# Mutational analysis of a nanobody designed against a Rhodococcus epimerase/dehydratase domain

The starting design is a 118-residue nanobody (VHH) directed at an NAD-dependent epimerase/dehydratase domain-containing protein from Rhodococcus sp. 2G. All structures and effects described here are computed predictions, and none has been measured experimentally.

Target sequence: MHATDYDLIINAAGQIWGDPATIRRRLETATADAIDAATAADCPLIHIGSSLEYGPRNSPQWSDETAELRPTSPYALCKAATSEQVLEYPRGVVIRSGLVLSRDISSQSLLGKIRDQAAAAAAPTDTVPAEALSMVRNPVHVDDLASAVATIARFALQQRLTHNVYNCAGPSATTVGTLAAHVRKQYSLPPLEVDPSVPALYDLISTDRLRQETGWQPRYSIESGDWLD

Starting nanobody: EVQLVESGGGLVQPGGSLRLSCAASGYTSGIDSMGWYRQAPGKGREFVAAISRGGSTDYADSVKGRFTISRDNSKNTVYLQMNSLRAEDTAVYYCAAGPPGFPDLAYWGQGTQVTVSS

The two are predicted to dock like this:
């Protein structure tokens, strides 16, 4: 009656703020617990990974799900490792999500930290890193990610999935600096300068597999900032 | 603007010890945590140990009990004491630090070679 009653398990653990050691332990524990529960119930497990598992590129190339994994940060390394653990479970499915944006900008999100950092910045070390602002990404609205998770869950329960990894992201490339400008304008803060001498890195992922296999489509345009209404 | 320089690698026999150092320079007051990663030939980079500004530590299971990470905040330096070394500890060891609030980013050192060989 207990742990074997699940039809489906979704692991969306991914706190990115706080003590890095605690974040790693939390993600690994949540992932191990999810795998154990899915194994006991013999059900699909959907795990939210990250586009950062691919690692940034030096050109505007869009990674599909066959691209080599080159994680380059502690967070990305942890996400890649936990995704690998999920894929060892035969009914495990990984969704590699792009940068997630929402209407309610939590202080625990990247853009919430950018908003709050400026308010507390008293020294140069409190400024947003130039590398972060120059990165080019194709962000996904949280409601579009949720609809992708629901779509993949339905296909998994119907045994219609033909792969175990799916990218999910928005349709348009933008810099983090552009997103930061939209957020900061909402709070009447000056825009952050993007340093043109810092080479751009690219975290762009293709959603062709998800869209072609399931009919999923993103509804939101991210680059205009309208997602903040 | 943060630079990390590792030192202390070398050749040791199984069961031996080494102490690695990683000195941070630049705008170091903004670093939340520092850590050690390692990469063996033909393998991906893997977590070894981390320590927060407040002294909280974390270790990979494979090194727990043998390795100790410590931090000297006055020198912006992190140390990894490696005891009871095994052949499988052979790797390039990298120091890493993240800018505060941006766990998507990391600063890396150039690495220091540790070779455990009889």

Numbering is sequential along each chain and follows no antibody scheme.

The binder's CDR3 lies across a largely nonpolar patch. Its Phe102, Pro103 and Leu105 meet target residues including Ile16, Tyr75, Leu110, Pro129 and Ala132, while its Asp104 forms a salt bridge with target Arg137. In CDR2, Ser56 hydrogen-bonds to target Asp19 and Asp58 pairs with target Arg24. Framework residues Tyr37 and Trp108 cover target Leu77. Each variant is compared with the baseline, the best design up to that point.

## 1. Pro103 to Ile

Binder Pro103, in CDR3, rests against target Ile16 and Tyr75, and its backbone hydrogen-bonds to target Ser73. With Ile here, predicted binding is far worse. The variant has no reliable pose. Ile is also nonpolar, but lacks the ring that probably holds the loop in shape.

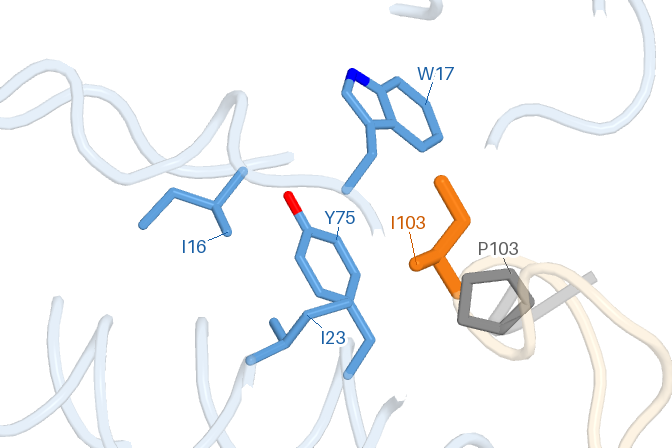
Binder Pro103 (old side chain, gray) to Ile (new side chain, orange), with target Ile16, Trp17, Ile23 and Tyr75 in blue. The close-ups each come from a single predicted structure, whose polar contacts are dashed; the text counts only contacts that most of the models share.

## 2. Leu105 to Val

Binder Leu105, in CDR3, contacts target Pro129, Glu131 and Ala132. Relative to the baseline, Val is predicted to strongly disfavor complex formation. No convincing placement emerges. The shorter, β-branched side chain may fail to reach the surface that Leu covers.

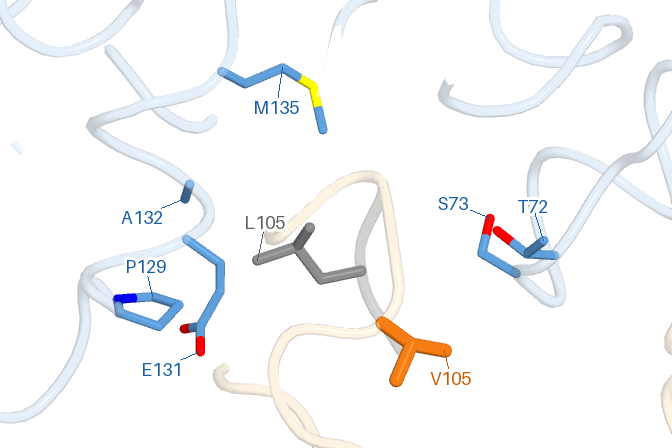
Binder Leu105 to Val, near target Pro129, Glu131, Ala132 and Met135.

## 3. Leu105 to Tyr

The same binder leucine, lying over target Pro129, Glu131 and Ala132, becomes aromatic. Per the model, Tyr probably lowers affinity. It retains only Ala132, while binder Phe102 loses that residue and binder Ala106 loses target Ser73. A rigid ring seems to fit poorly and disturb its neighbors.

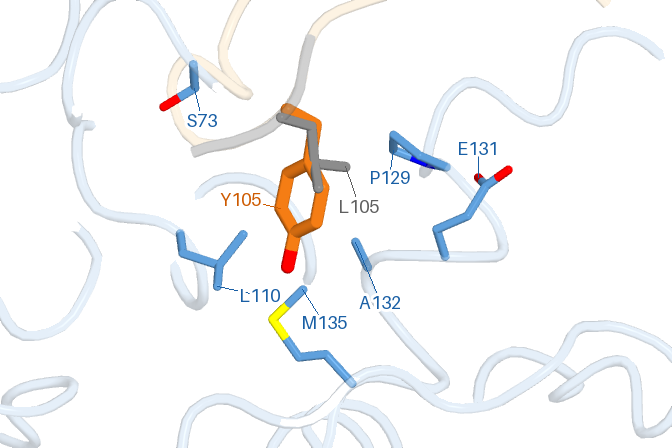
Binder Leu105 to Tyr, with target Ser73, Pro129, Glu131 and Ala132.

## 4. Gly101 to Pro

Binder Gly101, in CDR3, only grazes target Lys113. Pro sharply lowers predicted affinity from the baseline. The complex cannot be modelled with confidence. Since glycine makes so little contact, the cost may lie in restricting the backbone just before binder Phe102.

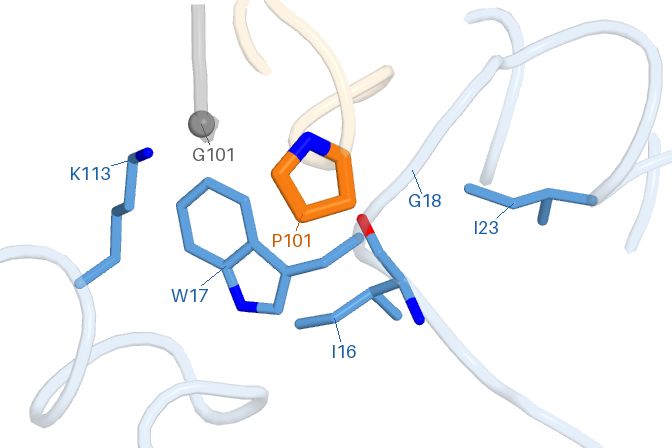
Binder Gly101 to Pro, with the variant laid onto the earlier design's pose near target Ile16, Trp17 and Lys113.

## 5. Pro103 to Met

A flexible side chain replaces the binder proline that sits against target Ile16 and Tyr75. In predicted binding, the baseline has a large advantage. As with Ile, no dependable pose results, suggesting that this position needs proline's geometry as well as its nonpolar surface.

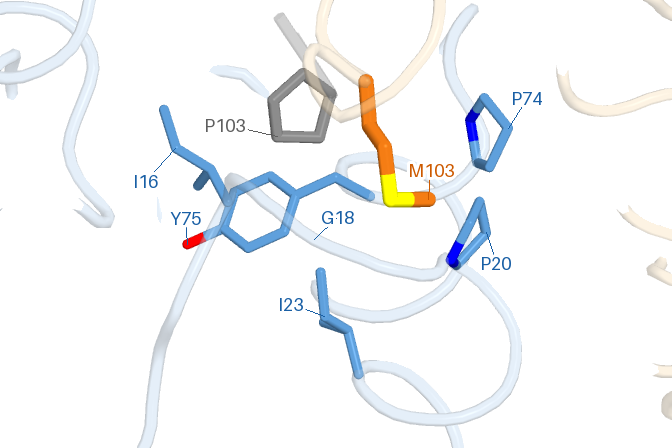
Binder Pro103 to Met, beside target Ile16, Pro74 and Tyr75.

## 6. Ser52 to Phe

Binder Ser52, in CDR2, makes marginal contact with target Asp19. The computed consequence of Phe for complex formation is a large loss. The binding mode becomes uncertain. There may be too little room for a bulky residue beside this acidic loop position.

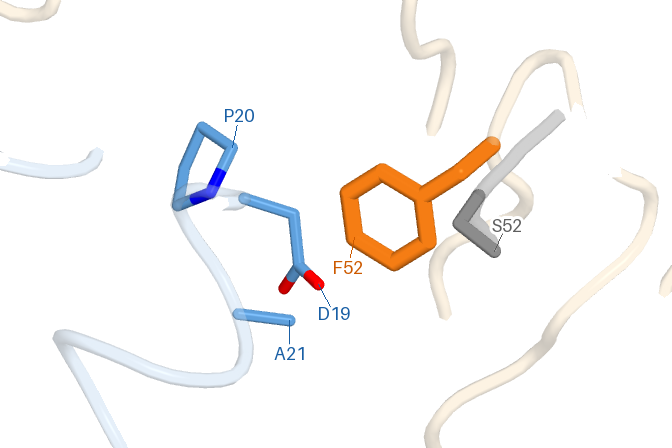
Binder Ser52 to Phe, facing target Asp19, Pro20 and Ala21.

## 7. Gly98 to Glu

Binder Gly98, early in CDR3, has no consistent target contact. With Glu, predicted binding improves. The new side chain lies against target Pro74, and binder Trp108 gains contact with target Ser73. Its methylene groups plausibly fill space that glycine leaves empty, and no salt bridge appears. Glu98 is carried into the new baseline.

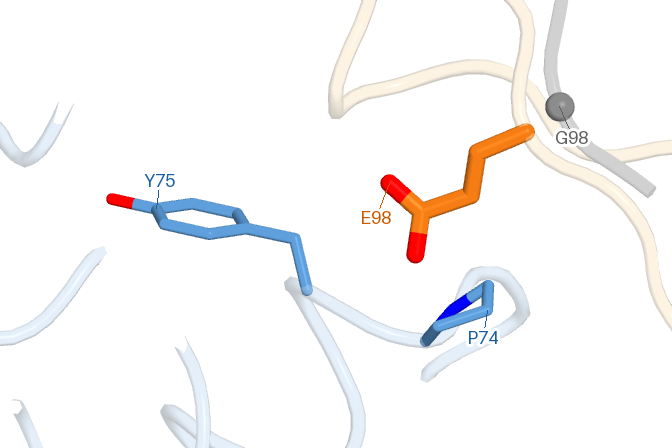
Binder Gly98 to Glu, next to target Pro74 and Tyr75.

## 8. Ser52 to Lys

In the current baseline, binder Ser52 brushes target Asp19 and Ala21. Lys is predicted to disfavor complex formation. It does form a salt bridge with Asp19, and binder Arg45 reaches target Leu77, but binder Ser33 loses target Pro20. Together with the Phe result, this suggests that size matters more here than complementary charge.

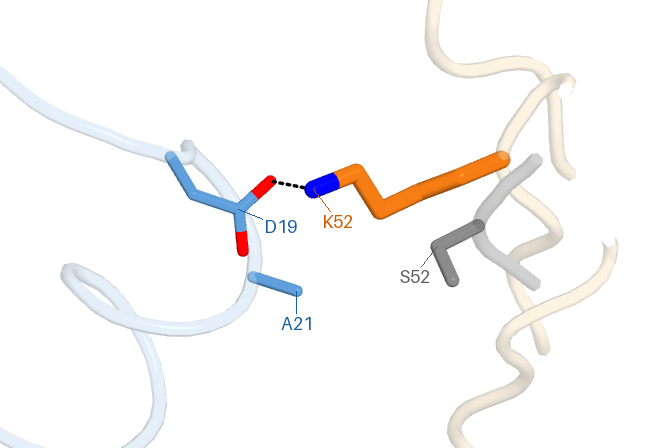
Binder Ser52 to Lys, with target Asp19 and Ala21.

## 9. Phe102 to Leu

Binder Phe102, in CDR3, nestles among target Leu110, Val128, Pro129 and Ala132. According to the model, Leu probably reduces affinity. It keeps these partners except Val128, and binder Asp58 loses contact with target Arg25. The smaller side chain likely fills this hydrophobic site less completely.

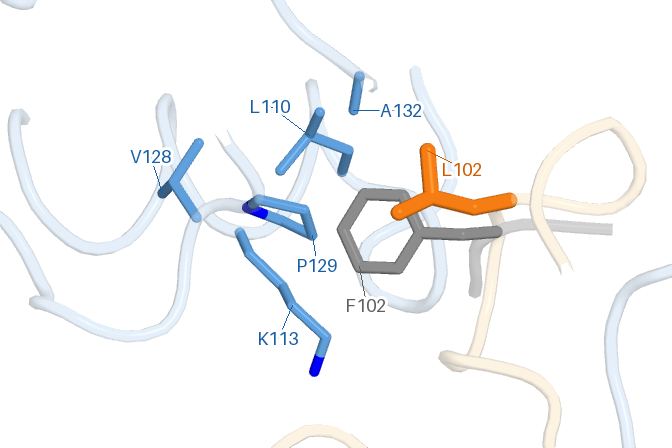
Binder Phe102 to Leu, among target Leu110, Val128, Pro129 and Ala132.

## 10. Gly101 to Pro, with Glu98 present

Binder Gly101 now lightly touches target Gln108, Ser109, Leu110 and Lys113. Pro brings predicted affinity below the baseline. This time a pose is obtained, with Pro against Gln108, Ser109 and Lys113, and binder Ser29 against target Thr125. The added contacts do not explain the decline, but an unfavorable backbone constraint would fit both backgrounds.

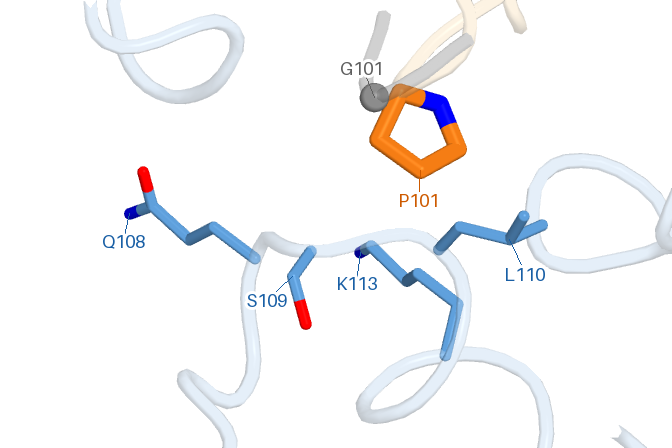
Binder Gly101 to Pro, alongside target Gln108, Ser109, Leu110 and Lys113.

## 11. Ala106 to Val

Binder Ala106, late in CDR3, sits against target Ser73 and Pro74. Compared with the Val variant, the baseline is far ahead in predicted binding. The variant finds no trustworthy pose. Its additional methyl groups may crowd a closely fitted part of the interface.

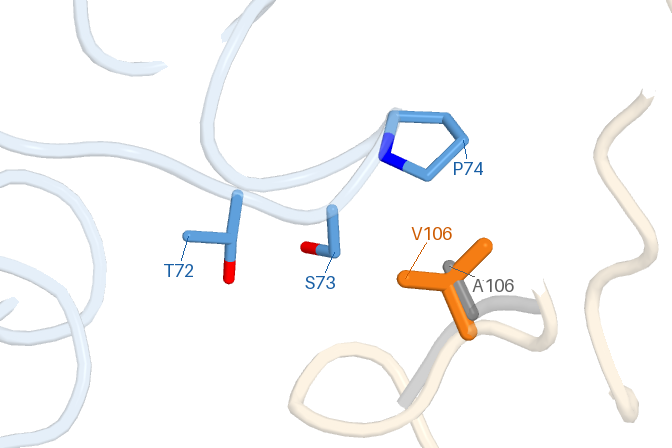
Binder Ala106 to Val, by target Thr72, Ser73 and Pro74.

## 12. Ser29 to Phe

Binder Ser29, in CDR1, scarcely reaches target Thr125. For complex formation, Phe brings a predicted gain. The ring settles on target Thr127 and Pro129, probably extending the nonpolar interface.

Elsewhere, binder Gly101 gains a backbone-to-backbone hydrogen bond with target Leu110, and binder Pro103 meets target Trp17. Binder Asp61 pairs with target Arg25 as binder Asp58 loses it, and binder Trp108 loses target Ser73. Phe29 joins Glu98 in the baseline.

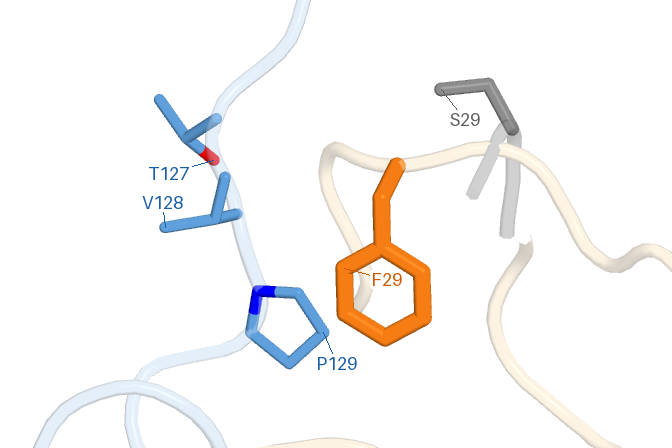
Binder Ser29 to Phe, with the old binder laid onto the new pose near target Thr127, Val128 and Pro129.

## 13. Ser33 to Phe

Binder Ser33, in CDR1, contacts target Pro20. Modelled binding improves with Phe. The ring spans target Pro20 and Pro74, and the favorable packing of aromatics against proline may account for the gain.

Binder Glu98 also acquires a hydrogen bond to the backbone of target Tyr75. Binder Asp58 returns to target Arg25, while the Asp61 salt bridge and binder Ala106's contact with target Pro74 disappear. Phe33 is carried forward.

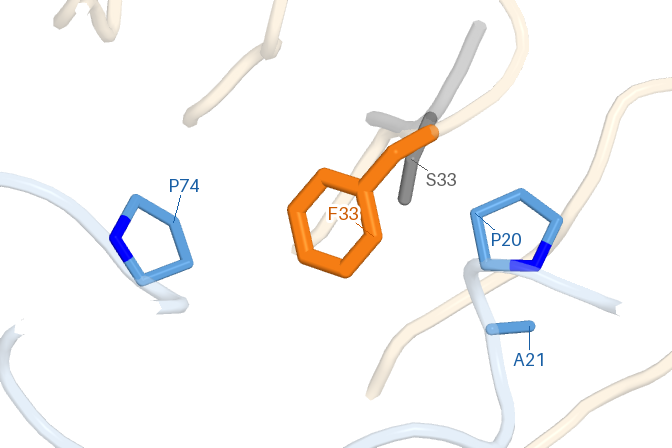
Binder Ser33 to Phe, with target Pro20, Ala21 and Pro74.

## 14. Leu105 to Phe

Binder Leu105 now touches target Glu131 and Ala132. Relative to the baseline, Phe seems to disfavor complex formation in the model. It keeps only Glu131, although binder Phe102 gains target Lys113. With Val and Tyr also faring worse, the site appears to suit leucine's particular length and shape.

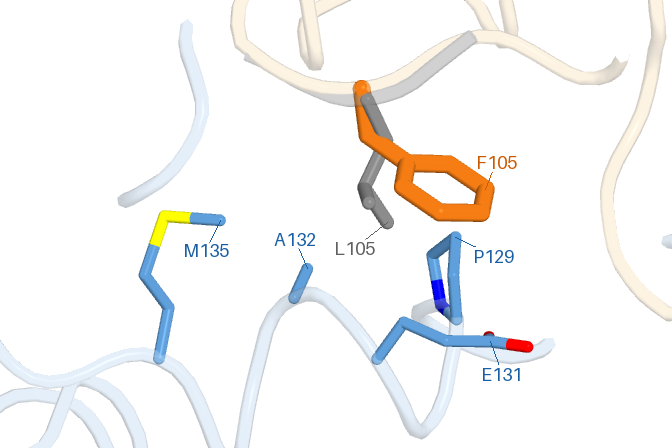
Binder Leu105 to Phe, near target Pro129, Glu131, Ala132 and Met135.

## Final design and what the target favors

The best design is variant 13, combining Ser29 to Phe, Ser33 to Phe and Gly98 to Glu. Its interface is confidently modelled, and its predicted binding is far better than that of the starting design.

Final nanobody: EVQLVESGGGLVQPGGSLRLSCAASGYTFGIDFMGWYRQAPGKGREFVAAISRGGSTDYADSVKGRFTISRDNSKNTVYLQMNSLRAEDTAVYYCAAEPPGFPDLAYWGQGTQVTVSS

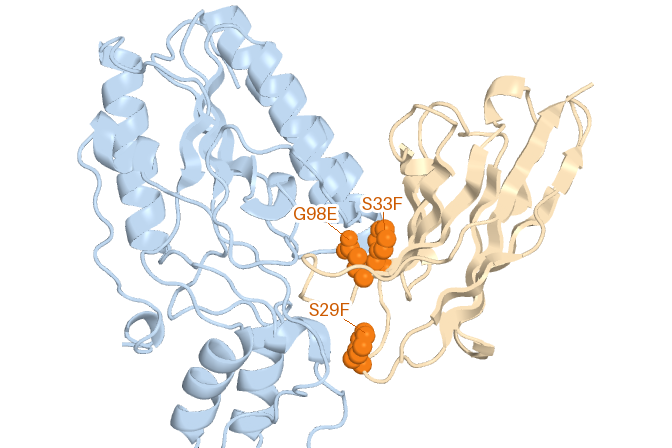
The final complex, with the target in pale blue, the binder in pale orange and the side chains that differ from the start as orange spheres.

The predictions favor preserving the binder's CDR3 core: flexible Gly101 beside target Leu110, aromatic Phe102 in the hydrophobic site, rigid Pro103 against target Ile16 and Tyr75, Leu105 over target Glu131 and Ala132, and small Ala106 at target Ser73. Binder Asp104 and Asp58, which pair with target arginines, and framework Tyr37, Phe47 and Trp108 persist in the interface, though their importance is not tested by mutation.

Predicted gains come from enlarging certain small residues near target prolines. The models favor Phe at binder position 29 for target Pro129, Phe at 33 for target Pro20 and Pro74, and Glu at 98 for target Pro74 and the Tyr75 backbone. They disfavor proline at binder position 101, replacing Pro103, shrinking Phe102, Val or aromatics at 105, added bulk at 106, and large side chains at 52, even one that makes a salt bridge.